# Mutating a minibinder against MmarC6_0221

The target is UPF0305 protein MmarC6_0221 from Methanococcus maripaludis.

Target sequence: MKSRNFFSKLKEESYDVGIFDLMNAKVYLEKDLTYLPEDYKKGYLEDFFTFFPEVLREIKNKTEEEIEDFEINEEEIKKVDSRICSMGSIGASRDSYEKLVKTVINYLIFINKRPLHALTTRFPGGKQIIEKNGNYYCPIKNAQSNELSICEFCICKDLNEL

Starting binder sequence: MEFEDAEVEELPELPGKALVSMLVKFDDDDELISAYALVKNEDDMLSLEYFFDDDGINLGITDEEDVEEIKEFVRRVLRRR

Predicted starting complex, target first:
């Protein structure tokens, strides 16, 4: 699949994500975060209420001509979508979460090739994603094993590899 | 800040929380913008969890006086119901 064609699809999907979808997705995420330590919760909430809306705005405002045209492996798209669809409970808040996450995550992985967290997001111990020599290093790359763990598809390497 | 045209939005799965939409004008700017306040109300204590625009972008209000000003407006809106 051509990257510009995939971007056009994600752009159309981004217009369907509204304020109520963001709030309903927050409901889903807060239920799912009940089991995490407070400092981990802060990172996820920061992403959800700051980074993801900013990425959505970026998708809406960027033109297809600004996207490098290259081939994307459709099987990799299917793997990512399957992982997102296997997350969490059924319900309206889950549907909104899935819609938001599919749009943003597919863009970050396949189009923009950026980390799934903001570079400014603070993780336990005050750690952040580090960019060095054209690579990104994430402090929580291998720390998650739950349904929010799409880290295997993230461009980041483990921070411990530095 | 000046606030106008507030409405309370339903969040059926978040008991104790409310989303309040409004128009706000900052500083000496003549433009009103749409904003949303996500608030939590526990034992008559209102906390402002988020304050953001129509795109869901946080408006970055951290000054304690500004936060309290938003909270006072939201309290008045919630009491009108």
């Amino acid at each position: 699949m051509k990257s510009r064609n995939f971007f056009s699809k994600l752009k159309e999907e981004s217009y369907d994500v509204g304020i109520f979808d963001l709030m309903n997705a927050k409901v889903y995420l807060e239920k799912d975060l009940t089991y995490l330590p407070e400092d981990y919760k802060k990172g996820y909430l920061e992403d959800f209420f700051t980074f993801f809306p900013e990425v959505l705005r970026e998708i809406k405002n960027k033109t297809e001509e600004e996207i490098e045209d290259f081939e994307i492996n459709e099987e990799e798209i299917k793997k990512v979508d399957s992982r997102i669809c296997s997350m969490g409970s059924i319900g309206a808040s889950r549907d909104s979460y899935e819609k938001l996450v599919k749009t943003v995550i597919n863009y970050l992985i396949f189009i923009n090739k950026r980390p799934l967290h903001a570079l400014t997001t603070r993780f336990p111990g005050g750690k952040q994603i580090i960019e060095k020599n054209g690579n990104y290093y994430c402090p929580i790359k291998n720390a998650q094993s739950n349904e929010l763990s799409i880290c295997e598809f993230c461009i980041c390497k483990d921070l411990n590899e530095l | 800040m000046e606030f106008e045209d507030a409405e309370v939005e339903e969040l059926p799965e978040l008991p104790g929380k409310a989303l309040v939409s409004m128009l706000v004008k900052f500083d000496d700017d003549d433009e009103l913008i749409s904003a949303y306040a996500l608030v939590k109300n526990e034992d008559d204590m209102l906390s402002l969890e988020y304050f953001f625009d129509d795109d869901g972008i946080n408006l970055g209000i951290t000054d304690e006086e500004d936060v309290e000003e938003i909270k006072e407006f939201v309290r008045r809106v919630l009491r009108r119901r």

All structures and outcomes here are computed predictions, not measurements.

## E7R + Y50L

Would you keep the E7R + Y50L mutant or drop it?

Result: Keep it; predicted binding improves, and it becomes the template, the design that receives further mutations. The starting binder has no reliable placement on the target. Now Leu50, on binder strand 5, rests against target Lys26, while binder Arg7 on strand 2 makes no lasting contact. Leucine may suit the lysine's hydrocarbon stem, but neither mutation is tested alone.

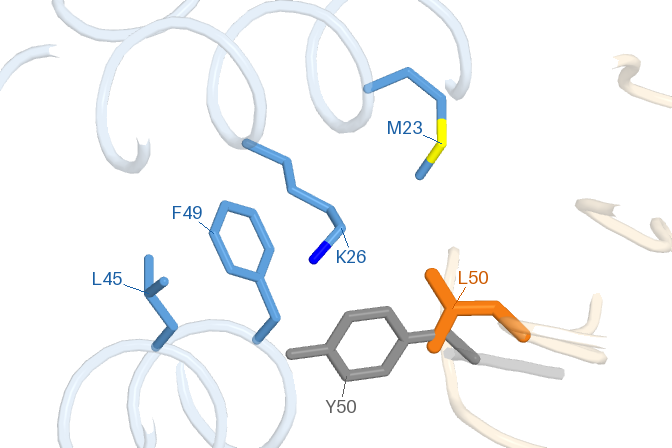
Y50L near target Met23, Lys26, Leu45 and Phe49, with the old side chain gray, the new one orange and target residues blue. Each close-up shows one of several predicted models, with close polar atoms joined by dashes; the description keeps to bonds found in a majority of the models.

## E49A + F52Y + L59V + I70V

What happens to binding in the E49A + F52Y + L59V + I70V mutant?

Result: It likely drops sharply, and the template stays. No dependable complex remains. On binder strand 5, Ala49 removes a charge near target Glu30, while Tyr52 adds a hydroxyl where phenylalanine met the nonpolar target Ile19 and Met23. Binder positions 59 and 70 had no stable contacts, so the strand mutations are the likelier causes.

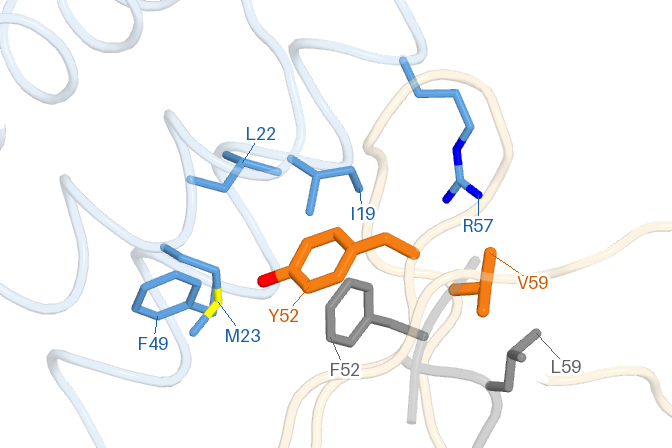
F52Y and L59V with target Ile19, Leu22, Met23, Phe49 and Arg57.

## L38F

Can the L38F mutant out-bind the template?

Result: No, it is predicted to tie and is set aside. On binder strand 4, leucine only grazes target Met23, whereas phenylalanine lies against both Met23 and Lys26. Binder Leu14 and Leu50 also reach target Met23, and binder Leu19 meets target Phe20, but binder Tyr36 leaves target Ile19. That loss may offset the added packing.

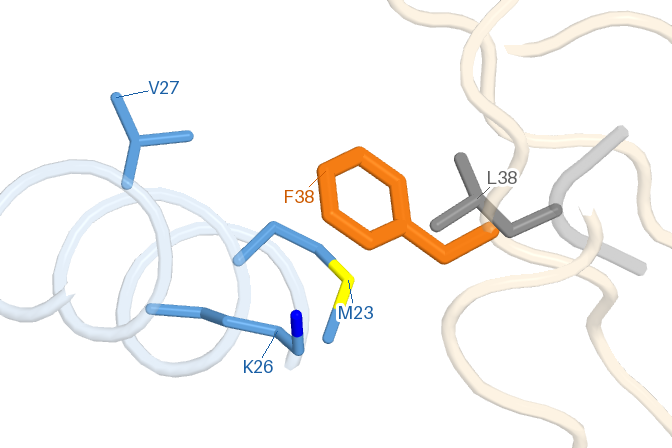
L38F with target Met23, Lys26 and Val27.

## D29E + I57V + N58S + I61V

Would you keep the D29E + I57V + N58S + I61V mutant or drop it?

Result: Keep it as the new template; predicted binding improves greatly. All four positions lie in binder loops, and only 57 consistently touches the target. Valine there covers target Pro53, Glu54 and Arg57, just as isoleucine did. The smaller side chain may fit more comfortably, but the contacts do not explain the gain.

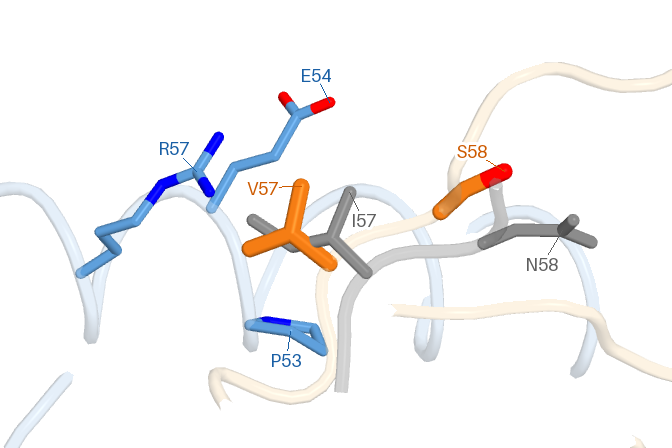
I57V and N58S with target Pro53, Glu54 and Arg57.

## V57N

What happens to binding in the V57N mutant?

Result: It likely falls steeply, so the template keeps Val57. Valine nestles against target Pro53, Glu54 and Arg57; with asparagine, the binder has no convincing placement. The two are similar in size, suggesting that this loop needs a nonpolar group against the proline ring and the stems of its charged neighbors.

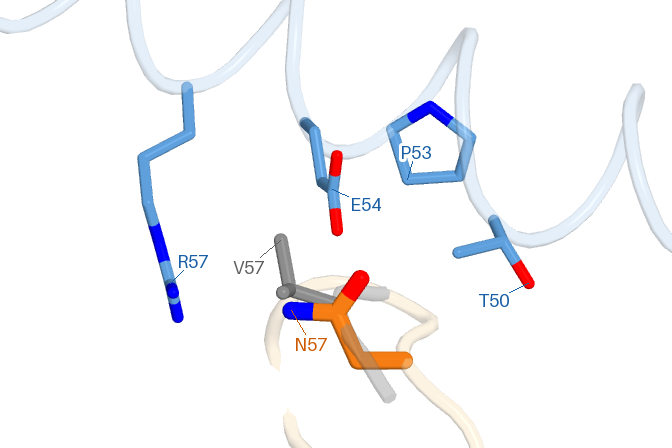
V57N with target Thr50, Pro53, Glu54 and Arg57.

## P12M + F52I + D55M

Can the P12M + F52I + D55M mutant out-bind the template?

Result: No, it is predicted to fall far short and is dropped. Binder Ile52 only brushes target Ile19 and Met23, where phenylalanine packed. In the binder's loops, Met12 finds no steady partner, and Met55 still touches target Arg57 but cannot keep aspartate's salt bridge. Binder Asp53 loses its bridge to that arginine too.

Elsewhere, binder Val57 leaves target Glu54, and binder Leu50 shifts from target Lys26 to Met23. New polar links from binder Glu13 to target Lys31 and Ser93 apparently cannot make up for the lost packing and charge pairing.

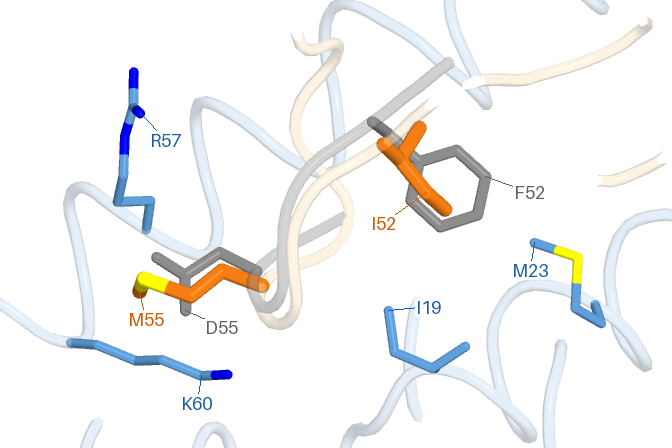
D55M and F52I with target Ile19, Met23, Arg57 and Lys60.

## L23V + Y36F

Would you keep the L23V + Y36F mutant or drop it?

Result: Either way; predicted binding hardly shifts, and the template is unchanged. Binder position 23, on strand 3, has no regular contact before or after. On strand 4, Phe36 meets target Ile19 as tyrosine did, so the hydroxyl seems dispensable. Binder Leu50 picks up target Phe49 without evident benefit.

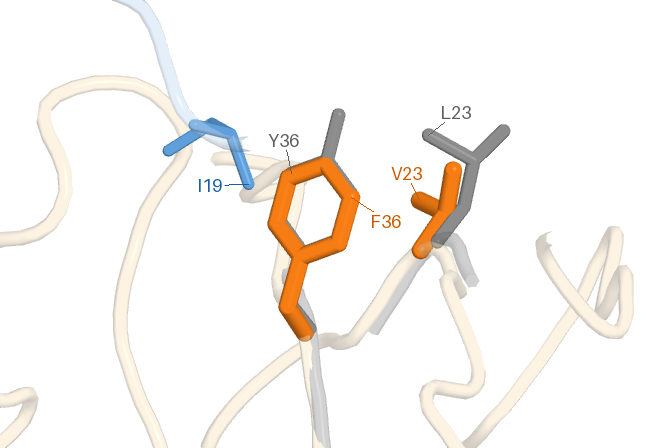
Y36F and L23V with target Ile19.

## Y36K + L38F + I70V

What happens to binding in the Y36K + L38F + I70V mutant?

Result: It likely rises substantially, making this the template. Binder Lys36 preserves the contact with target Ile19, probably through its hydrocarbon stem. Binder Leu38 already lies against target Met23 and Lys26 in the outgoing template, and phenylalanine extends that reach to Val27. Val70, in binder helix 1, makes no lasting contact.

Binder Glu49 gains a backbone hydrogen bond to target Lys26, and binder Leu50 reaches target Phe49. Binder Phe52 leaves target Met23, while binder Lys17 loses both a repulsion from target Lys26 and a salt bridge to target Glu30. L38F alone tied earlier, so the gain may depend on its companions or on the changed template.

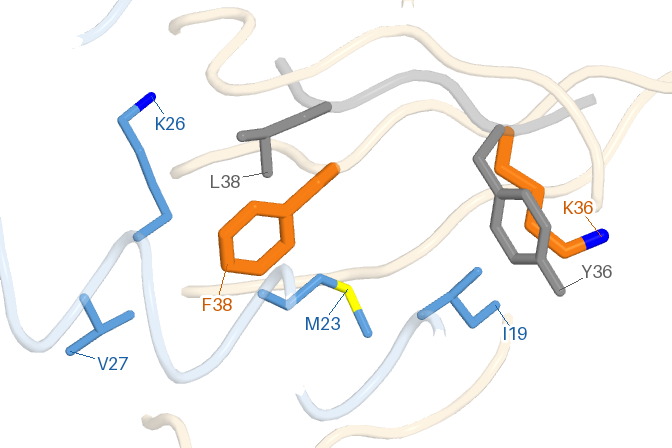
L38F and Y36K with target Ile19, Met23, Lys26 and Val27.

## L50R

Can the L50R mutant out-bind the template?

Result: No, its predicted binding is far weaker, and Leu50 stays. The leucine sits against target Lys26 and Phe49. With arginine, the binder docks differently: Arg50 touches target Tyr35 and Leu36, hydrogen-bonds to that tyrosine, and pairs its backbone with that of target Ser145. A positive charge probably fits poorly beside the lysine at the original site.

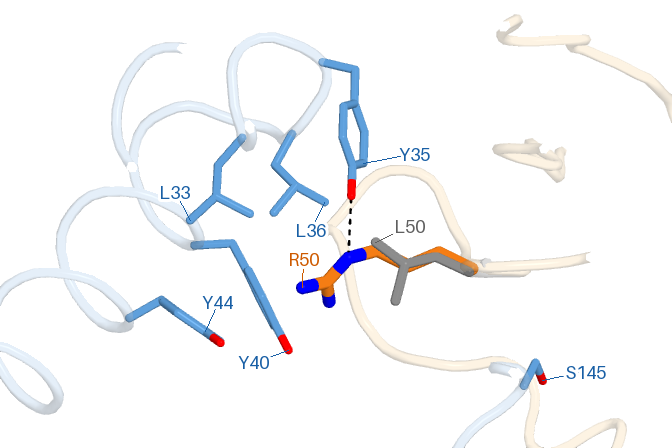
L50R with target Tyr35, Leu36 and Ser145 among the residues drawn, the old binder overlaid on the new pose.

## V57D

Would you keep the V57D mutant or drop it?

Result: Drop it; predicted binding suffers badly. The loop's packing against target Pro53, Glu54 and Arg57 gives way to an uncertain placement. Aspartate could in principle pair with the arginine, but it is costly to bury and may repel the glutamate. Like asparagine, it points to a need for nonpolar contact here.

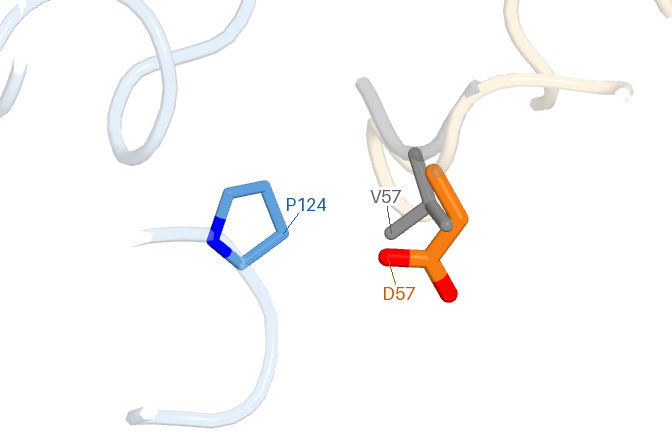
V57D with target Pro124, the old binder overlaid on the new pose.

## F38R + L50R + S58E

What happens to binding in the F38R + L50R + S58E mutant?

Result: It likely plunges, and the template stands. No trustworthy arrangement emerges. Arginines replace binder Phe38 and Leu50, hydrophobic residues that both touched target Lys26, while glutamate replaces a loop serine that skimmed target Phe49 and Thr50. L50R is very damaging alone, so the other mutations' effects remain unclear.

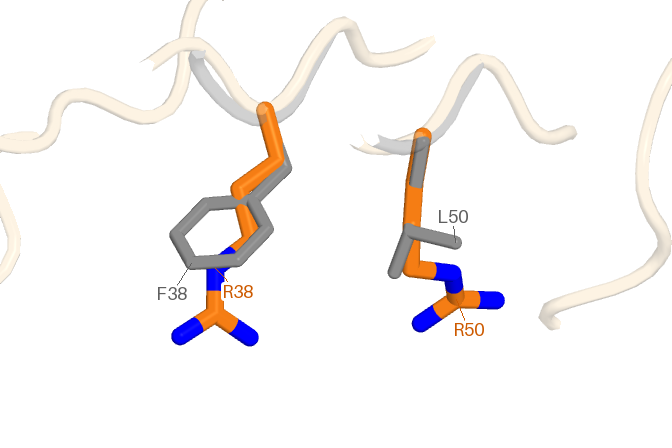
F38R and L50R, the old binder overlaid on the new pose, with no target residue near enough to draw.

## L14Y + S34T + F38L

Can the L14Y + S34T + F38L mutant out-bind the template?

Result: No, it is expected to fall well short and is discarded. The binder no longer docks reliably. Its Tyr14 puts a larger, more polar group where a loop leucine met target Val27, and its Leu38 removes the ring spanning target Met23, Lys26 and Val27. Either could disturb this patch; Ser34, on binder strand 4, had no steady partner.

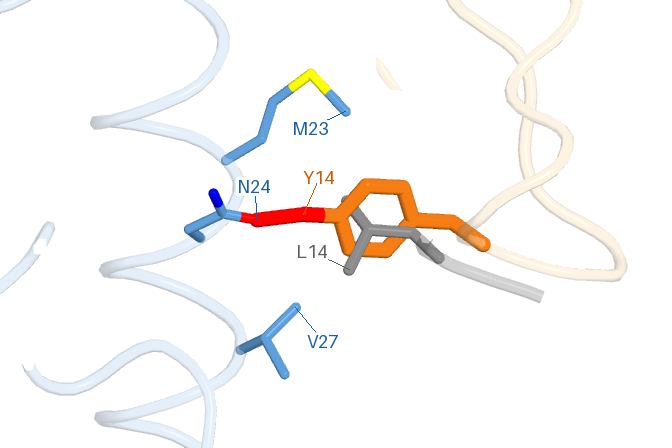
L14Y with target Met23, Asn24 and Val27.

## E49A

Would you keep the E49A mutant or drop it?

Result: Drop it; modelled binding suffers severely. Binder Glu49 holds target Lys26 through a salt bridge and a backbone hydrogen bond, despite lying near target Glu30. Alanine removes both the attraction and the repulsion, and the binder loses its defined position. The pairing with lysine appears to outweigh the cost of the neighboring negative charge.

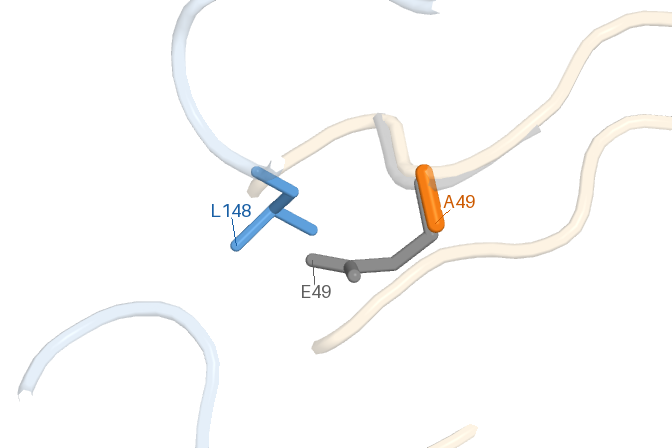
E49A with target Leu148, the old binder overlaid on the new pose.

## K17Y

What happens to binding in the K17Y mutant?

Result: It likely goes up slightly, and this becomes the template. On binder strand 3, lysine scarcely reaches target Val27, whereas tyrosine settles against it. The ring plausibly offers valine a broader nonpolar surface. Binder Phe38 loses contact with target Lys26, which may limit the gain.

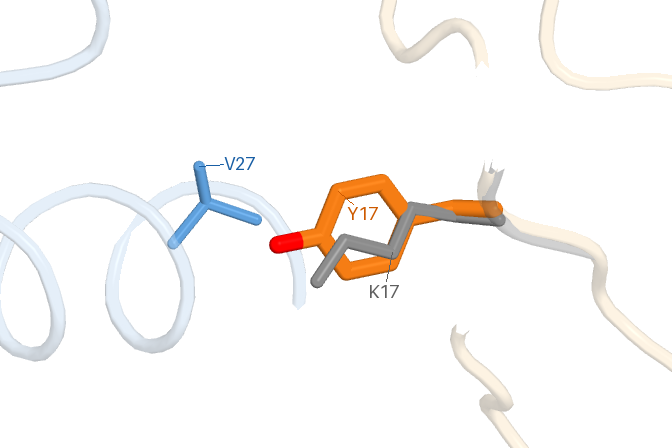
K17Y with target Val27.

## L14F + D54Q

Can the L14F + D54Q mutant out-bind the template?

Result: No, the prediction is a tie, and neither mutation is kept. Binder Phe14 spreads over target Met23, Asn24 and Val27, where leucine met only the valine. However, binder Leu11 loses target Met23, so one loop contact may simply replace another. Binder loop position 54 only grazes target Ile19 with either side chain.

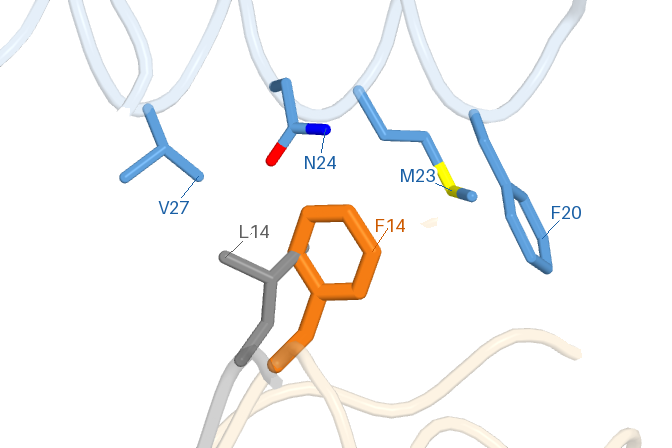
L14F with target Phe20, Met23, Asn24 and Val27.

## Y17F + F38S + D53Y + G56L

Would you keep the Y17F + F38S + D53Y + G56L mutant or drop it?

Result: Drop it; computed binding suffers heavily. No credible complex forms. Binder Ser38 gives up the ring against target Met23 and Val27, and binder Tyr53 removes a charge paired with target Arg57. Binder Leu56 may crowd a loop site where glycine brushed target Ile19, Leu22 and Pro53. Binder Phe17 retains the ring that met target Val27 and looks milder, but the effects cannot be separated.

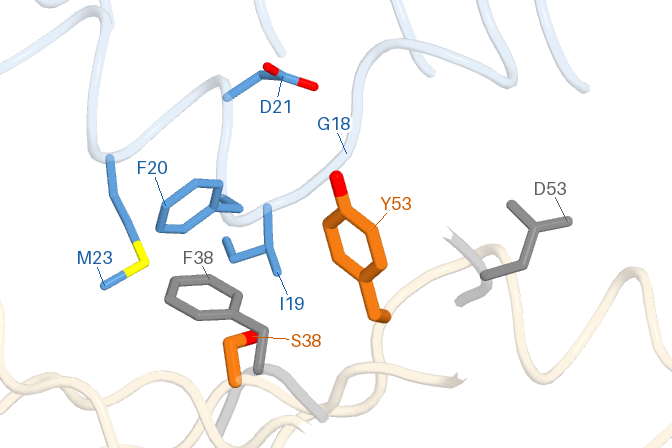
D53Y and F38S with target Gly18, Ile19, Phe20, Asp21 and Met23, the old binder overlaid on the new pose.

## What does this target want from a binder?

The best design is the template reached with K17Y, predicted to bind far better than the start. It carries E7R + K17Y + D29E + Y36K + L38F + Y50L + I57V + N58S + I61V + I70V.

Final binder sequence: MEFEDARVEELPELPGYALVSMLVKFDDEDELISAKAFVKNEDDMLSLELFFDDDGVSLGVTDEEDVEEVKEFVRRVLRRR

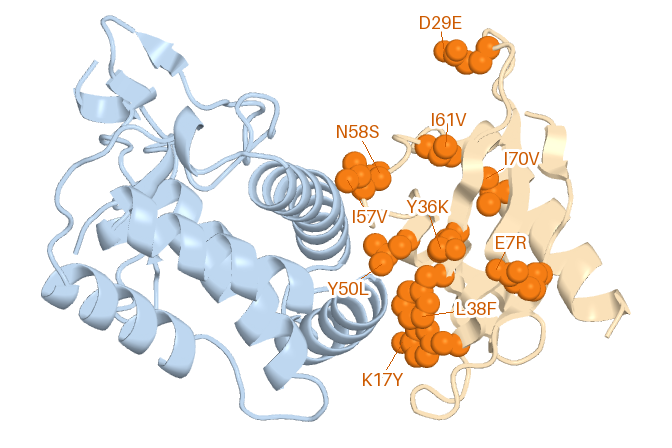
The final complex, with the target pale blue, the binder pale orange and side chains that differ from the start as orange spheres.

The predictions favor nonpolar cover for the target's helical Ile19, Met23 and Val27. Binder Lys36 and Phe52 cover the isoleucine; Leu11, Leu19, Phe38 and Leu50 cover the methionine; and Leu14, Tyr17 and Phe38 cover the valine. They also favor leucine at binder position 50 against target Lys26 and Phe49, and a compact hydrophobic residue at 57 against target Pro53, Glu54 and Arg57. Acidic side chains complete the interface, with binder Glu49 pairing with target Lys26, and binder Asp53 and Asp55 with target Arg57.

Single mutations give the clearest predicted warnings: avoid polar or acidic residues at binder position 57, arginine at 50, and loss of the glutamate at 49. Combined mutations suggest, less firmly, preserving the binder's rings at 38 and 52 and its aspartates at 53 and 55. Larger side chains bring little predicted benefit when their new contacts come at a neighbor's expense.